# Side-chain swaps in a nanobody against a DUF2934 protein

The target is a DUF2934 domain-containing protein from Chromatiaceae. Its site combines acidic and hydrophobic helical surfaces with a loop whose backbone is available for hydrogen bonding.

Target sequence: MTAETFTVTSPNAEERHSMIAVAAYFLAEQRGFLPGEAERDWELAEHQIECMLERLRQAGKPTEGLSATDIRNALRLLSD

Starting nanobody (VHH): EVQLVESGGGLVQPGGSLRLSCAASGRTSSLLDMAWFRQAPGQEREFVAGIILIDRKTLYADSVRGRFTNSRDNSKNTLYLQMNSLRAEDTAVYYCAATDYLVLRPASWLKYAQYWGQGTLVTVSS

Numbering runs sequentially along each chain, without an antibody scheme. All structures and binding effects here are computed, and would need confirming by experiment.

Initially, the binder's CDR2 lies against the target helix from Glu14 to Tyr25, while CDR3 spans that helix and the stretch from Glu64 to Ala68. Every swap is in the binder. Each variant is built from and compared with the reference, the best design so far.

## 1. L32F/L104F

This variant ranks far worse than the starting design. In the reference, CDR1 Leu32 rests against target Ala68, and CDR3 Leu104 against target Glu15 and Met19. Both swaps add aromatic bulk, but no reliable pose emerges to show which causes trouble.

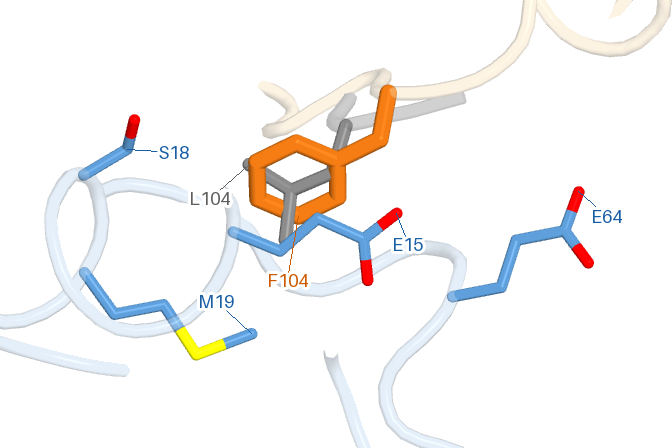
L104F near target Glu15, Ser18, Met19 and Glu64, with the old side chain gray, the new one orange and target residues blue. Each close-up shows one of several predicted models, with close polar atoms joined by dashes; a bond that most other predictions lack is treated as absent in the text.

## 2. L32H/L104V

Predicted affinity falls sharply. Histidine brings a polar ring to the contact with target Ala68, while valine shortens the reach toward target Met19. Either could weaken hydrophobic packing, though the pose is too uncertain to tell.

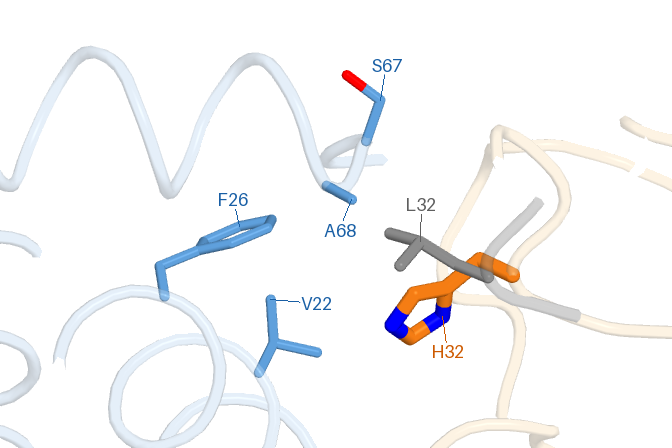
L32H beside target Val22, Phe26, Ser67 and Ala68.

## 3. K57R/V103T/L104F

The variant is predicted to bind more weakly. In CDR2, Arg57 trades the lysine's salt bridge to target Glu14 for a hydrogen bond to target Ser18. Thr103 stays peripheral, like the valine, and Phe104 adds contact with target Ser18. Elsewhere, binder Leu32 and Ile54 gain packing, but Leu102 loses target Val22 and Arg105 its packing against target Glu15. No single swap can be blamed.

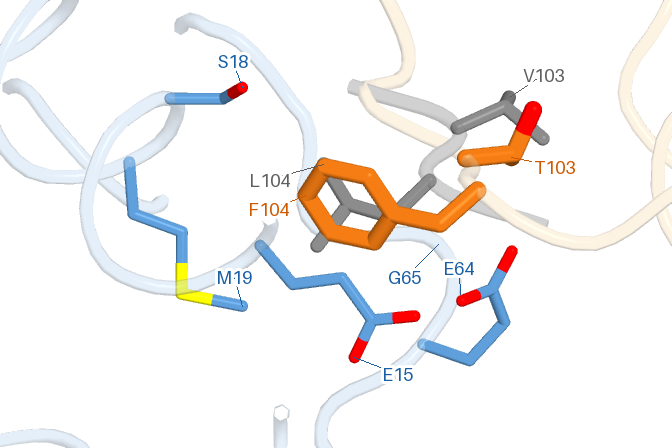
L104F and V103T with target Glu15, Ser18, Met19, Glu64 and Gly65.

## 4. Y101R/L104F

Predicted affinity rises, and this becomes the reference. In CDR3, Arg101 keeps the tyrosine's contacts with target Gly65 and Ser67 and adds a hydrogen bond to the Gly65 backbone. Phe104 covers target Ser18 as well as Glu15 and Met19, although its backbone bond to target Glu64 is lost. A flexible donor plausibly suits the exposed loop, and a broad ring the helix, but their contributions are not separated.

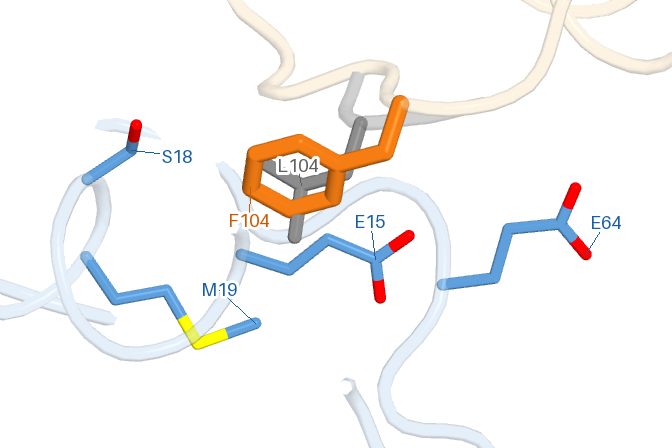
L104F against target Glu15, Ser18, Met19 and Glu64.

## 5. L32Y/F104L

This pair ranks far worse and gives no dependable pose. Leucine at 104 was compatible with docking in the starting design, so suspicion falls on Tyr32, whose ring may be too large for the space beside target Ala68.

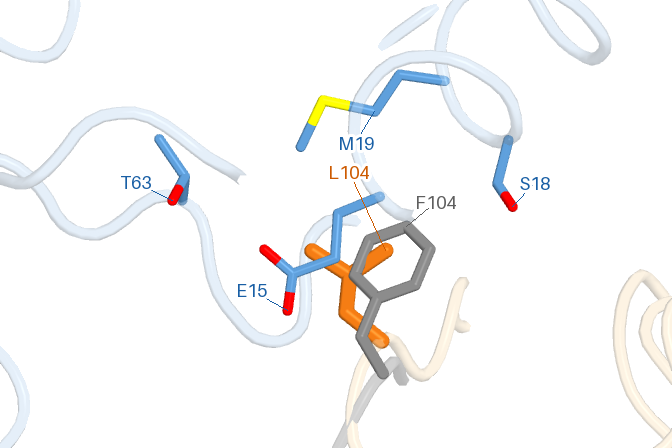
F104L near target Glu15, Ser18, Met19 and Thr63.

## 6. L32V/F104Y/Y112H

Predicted affinity is much lower, with the binder's placement unresolved. The swaps shorten Leu32, add a hydroxyl to Phe104 and shrink CDR3 Tyr112, which lay against target Glu64 and Gly65. Every replacement of Leu32 has now accompanied a loss of pose, though always alongside another swap.

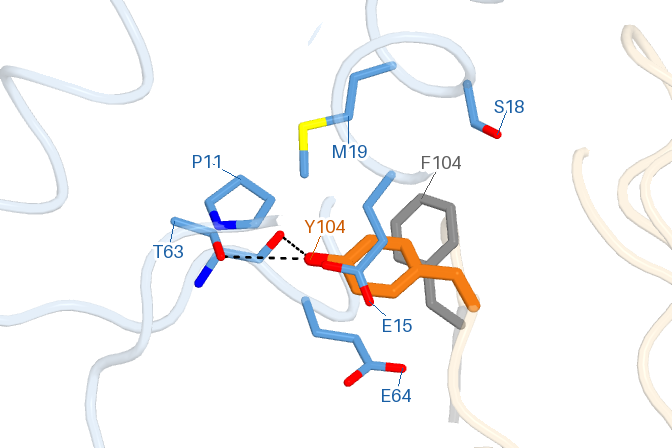
F104Y among target Pro11, Glu15, Ser18, Met19, Thr63 and Glu64.

## 7. K57R/F104R

The variant ranks worse. Arg104 forms a salt bridge with target Glu15 and hydrogen bonds to target Thr63 and the backbones of Thr9 and Ser10, but abandons Ser18 and Met19. Arg57 replaces the salt bridge to target Glu14 with hydrogen bonds. The new polar contacts, which must compete with water, may not repay the lost cover over the methionine.

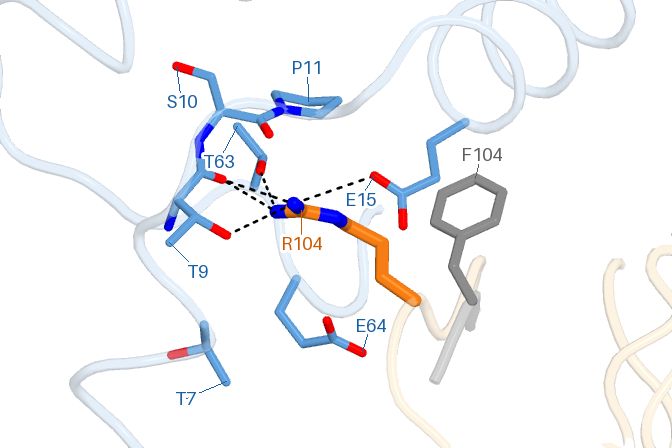
F104R with target Thr9, Ser10, Pro11, Glu15, Thr63 and Glu64.

## 8. K57R

Predicted affinity is essentially unchanged, so the reference stays. Arg57 gives up the salt bridge to target Glu14 and hydrogen-bonds to that residue's backbone and to target Ser18, apparently an even trade. This points to F104R as the likelier cost in variant 7.

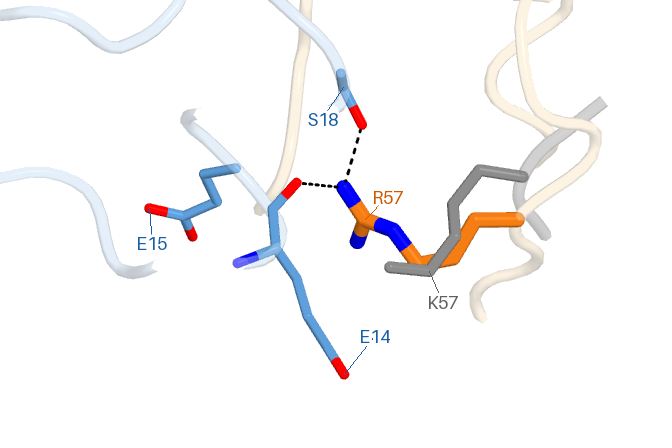
K57R beside target Glu14, Glu15 and Ser18.

## 9. S30D

This single swap is predicted to bind more tightly and is carried forward. Ser30, in CDR1, had no lasting contact with the target. Asp30 sits against target Ala68 and forms a salt bridge with target Arg72. The gain probably comes from giving an unused position a charge complementary to its neighbor.

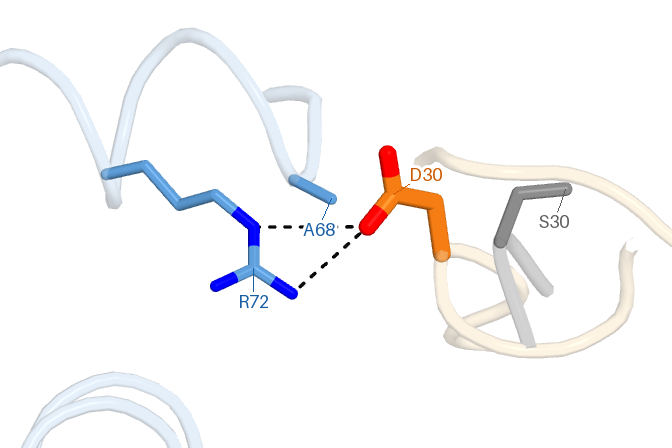
S30D with target Ala68 and Arg72.

## 10. S29G/L102F/Y112V

Predicted affinity falls. In CDR3, Phe102 retains the leucine's contacts with target Met19 and Val22 and reaches Ser18, Leu66 and Ile71, but loses the backbone bond to target Gly65. Val112 no longer covers target Glu64 and Gly65, while Gly29 in CDR1 stays marginal, like the serine. A looser hold on the target loop may outweigh the extra hydrophobic contact.

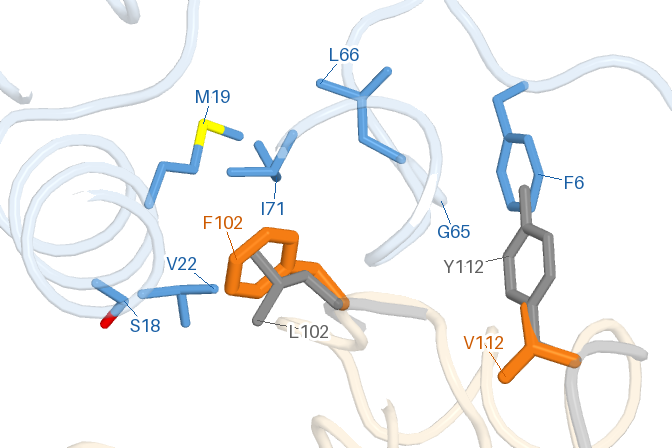
L102F and Y112V with target Phe6, Met19, Val22, Gly65, Leu66 and Ile71.

## 11. D30R/I52P/L102F

This combination is predicted to bind much more weakly. Arg30 loses the contacts with target Ala68 and Arg72 and bonds to the backbone of target Asp80 instead. In CDR2, Pro52 loses isoleucine's faint contact with target Ser18 and could distort the backbone. Phe102 keeps the leucine's contacts and adds target Leu66 and Ile71 packing. Charge reversal at 30 is a plausible cost, given variant 9, but is not isolated.

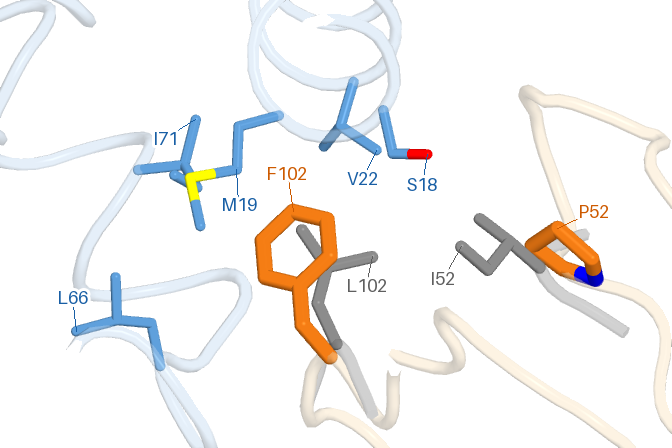
L102F and I52P with target Ser18, Met19, Val22, Leu66 and Ile71.

## 12. S29A

The variant ranks far worse, and its pose is unreliable. Ser29 only grazes target Arg72, so the contacts do not explain this. An effect on CDR1 shape is possible, although the design containing Gly29, which also lacks the hydroxyl, still docked.

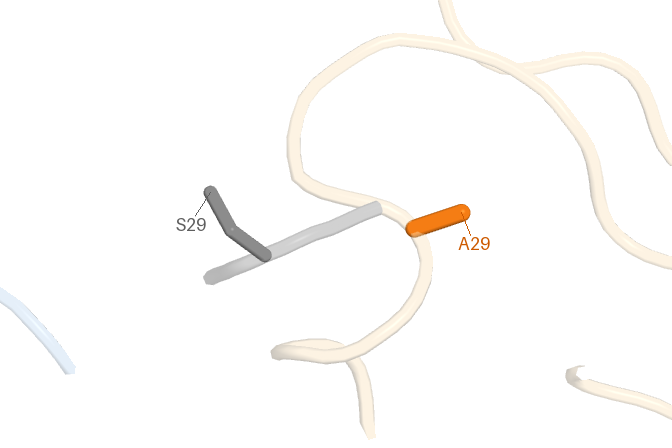
S29A laid onto the earlier design's pose, with no target residue close enough to draw.

## 13. D30N/R101K/K111S

Predicted affinity holds about level, and the reference is kept. Asn30 replaces the salt bridge to target Arg72 with a hydrogen bond. Lys101 still lies along target Gly65 to Ser67 but loses the bond to the Gly65 backbone. Ser111, in CDR3, drops the lysine's salt bridge to target Glu64. These polar interactions seem individually dispensable, unless the swaps offset one another.

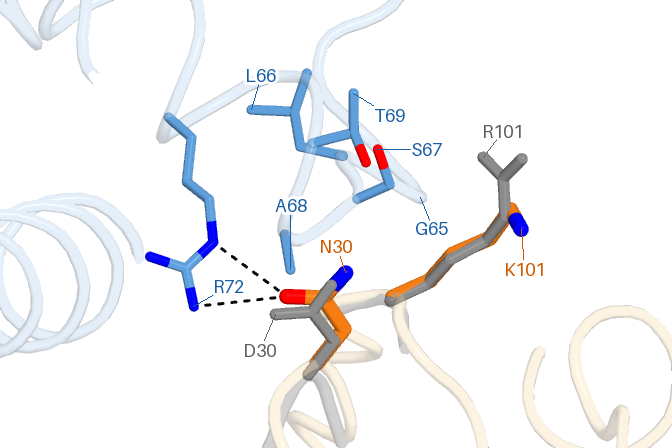
R101K and D30N near target Gly65, Leu66, Ser67, Ala68 and Arg72.

## 14. K57R

On the Asp30 background, this swap ranks about the same and is not adopted. Arg57 now preserves the salt bridge to target Glu14 and adds a hydrogen bond to target Ser18. Either basic side chain appears adequate here.

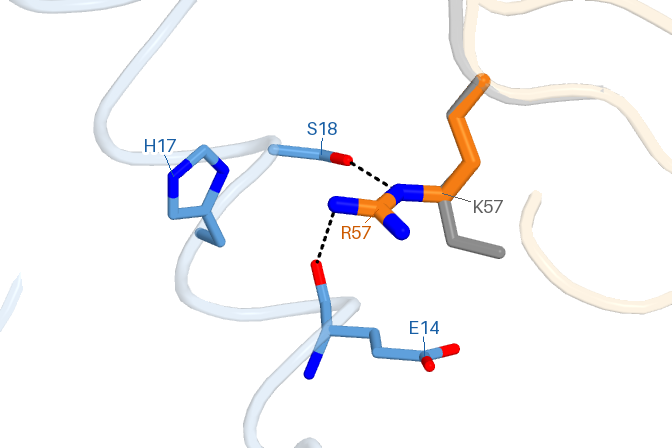
K57R alongside target Glu14, His17 and Ser18.

## 15. L102W/K111H/Y112R

Predicted affinity drops steeply, and no trustworthy pose remains. Leu102 had fitted against target Met19 and Val22 while bonding to the target loop's backbone, and tryptophan may be too bulky to do both. The other swaps alter the salt bridge and aromatic cover at target Glu64, so the cause is uncertain.

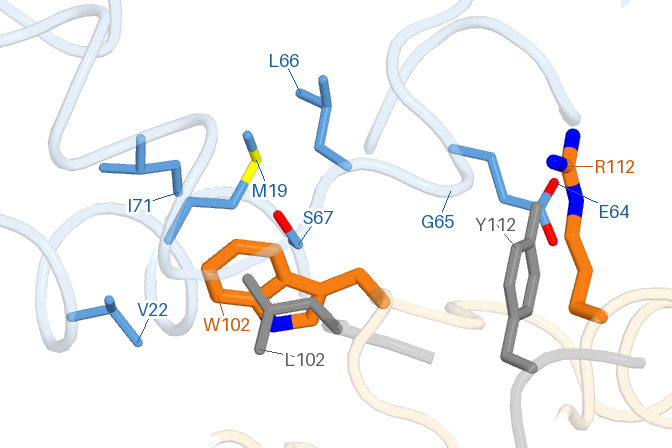
L102W and Y112R near target Met19, Val22, Glu64, Gly65, Leu66 and Ile71.

## 16. F104I/Y112N

The variant ranks much worse. Ile104 keeps target Glu15 but loses Ser18 and Met19, and Asn112 only brushes target Gly65. Binder Arg105 gains a salt bridge to target Glu15, yet Asp30 loses target Ala68 and Arg72, and Leu32 loses target Val22. Shrinking both aromatics may shift the whole binder enough to loosen CDR1.

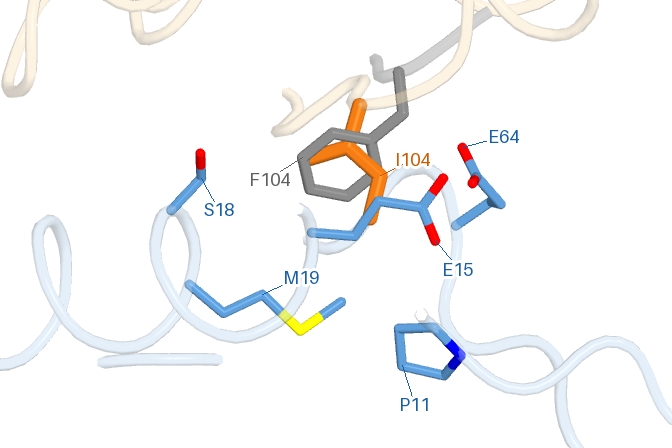
F104I with target Pro11, Glu15, Ser18, Met19 and Glu64.

## 17. D33S/K57R/K111S

Predicted affinity is higher, and all three swaps are kept. Arg57 retains the salt bridge to target Glu14 and adds hydrogen bonds to its backbone and to target Ser18. Ser111 gives up the bridge to target Glu64, which gains backbone bonds from binder Phe104 and Arg105. Position 33, in CDR1, has no steady target contact before or after. Since K57R alone was neutral, the other swaps probably matter, perhaps through loop shape or through removing a negative charge near an acidic site.

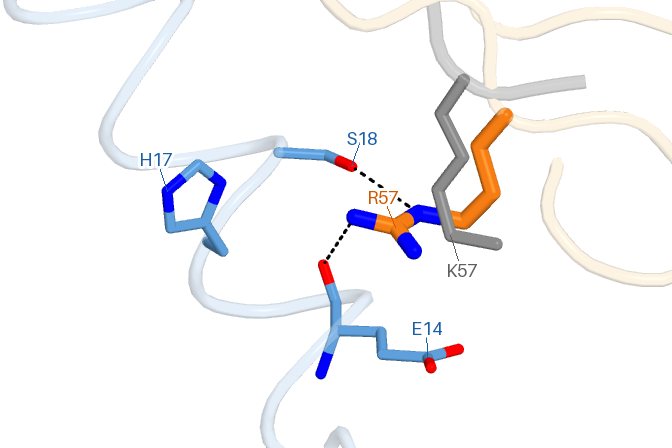
K57R next to target Glu14, His17 and Ser18.

## The resulting design

Variant 17 is the best overall, carrying S30D/D33S/K57R/Y101R/L104F/K111S. It ranks far better than the start, and its interface is predicted with confidence.

Final sequence: EVQLVESGGGLVQPGGSLRLSCAASGRTSDLLSMAWFRQAPGQEREFVAGIILIDRRTLYADSVRGRFTNSRDNSKNTLYLQMNSLRAEDTAVYYCAATDRLVFRPASWLSYAQYWGQGTLVTVSS

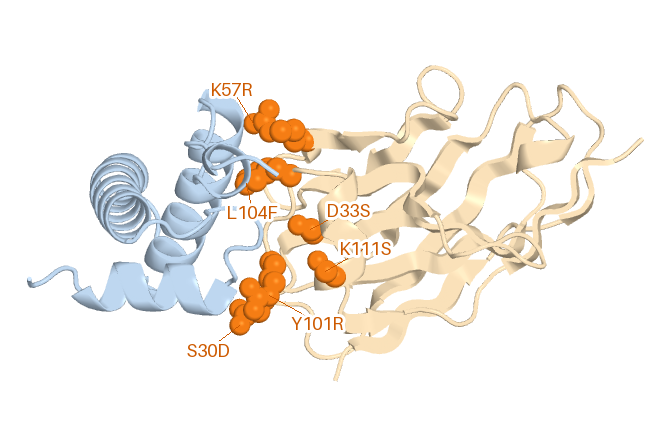
The whole final complex, with the target pale blue, the binder pale orange and side chains that differ from the start as orange spheres.

## What this target wants

The predictions favor hydrophobic cover over target Met19, Val22 and Tyr25, supplied by binder Leu32, Ile54, Leu102 and Phe104. CDR3 holds the neighboring target loop, with backbone bonds from Asp100 to Ala68 and from Leu102 to Gly65 and Leu66. A long basic residue at binder 101 lies along that loop, while binder Arg105, Ser108 and Tyr112 gather around target Glu64.

At the edges, the models favor aspartate at binder 30 facing target Arg72, with asparagine apparently tolerated, and lysine or arginine at 57 facing target Glu14. Binder Asp55 bonds to target Ser18. Serine is compatible with positions 33 and 111.

The predictions disfavor designs that replace Leu32 or Tyr112, enlarge Leu102, reverse the charge at 30, or put a charged or beta-branched residue at 104, although these swaps were all tested in combinations. Only S29A is unfavorable in isolation, a warning that even a peripheral residue can matter to the modelled pose.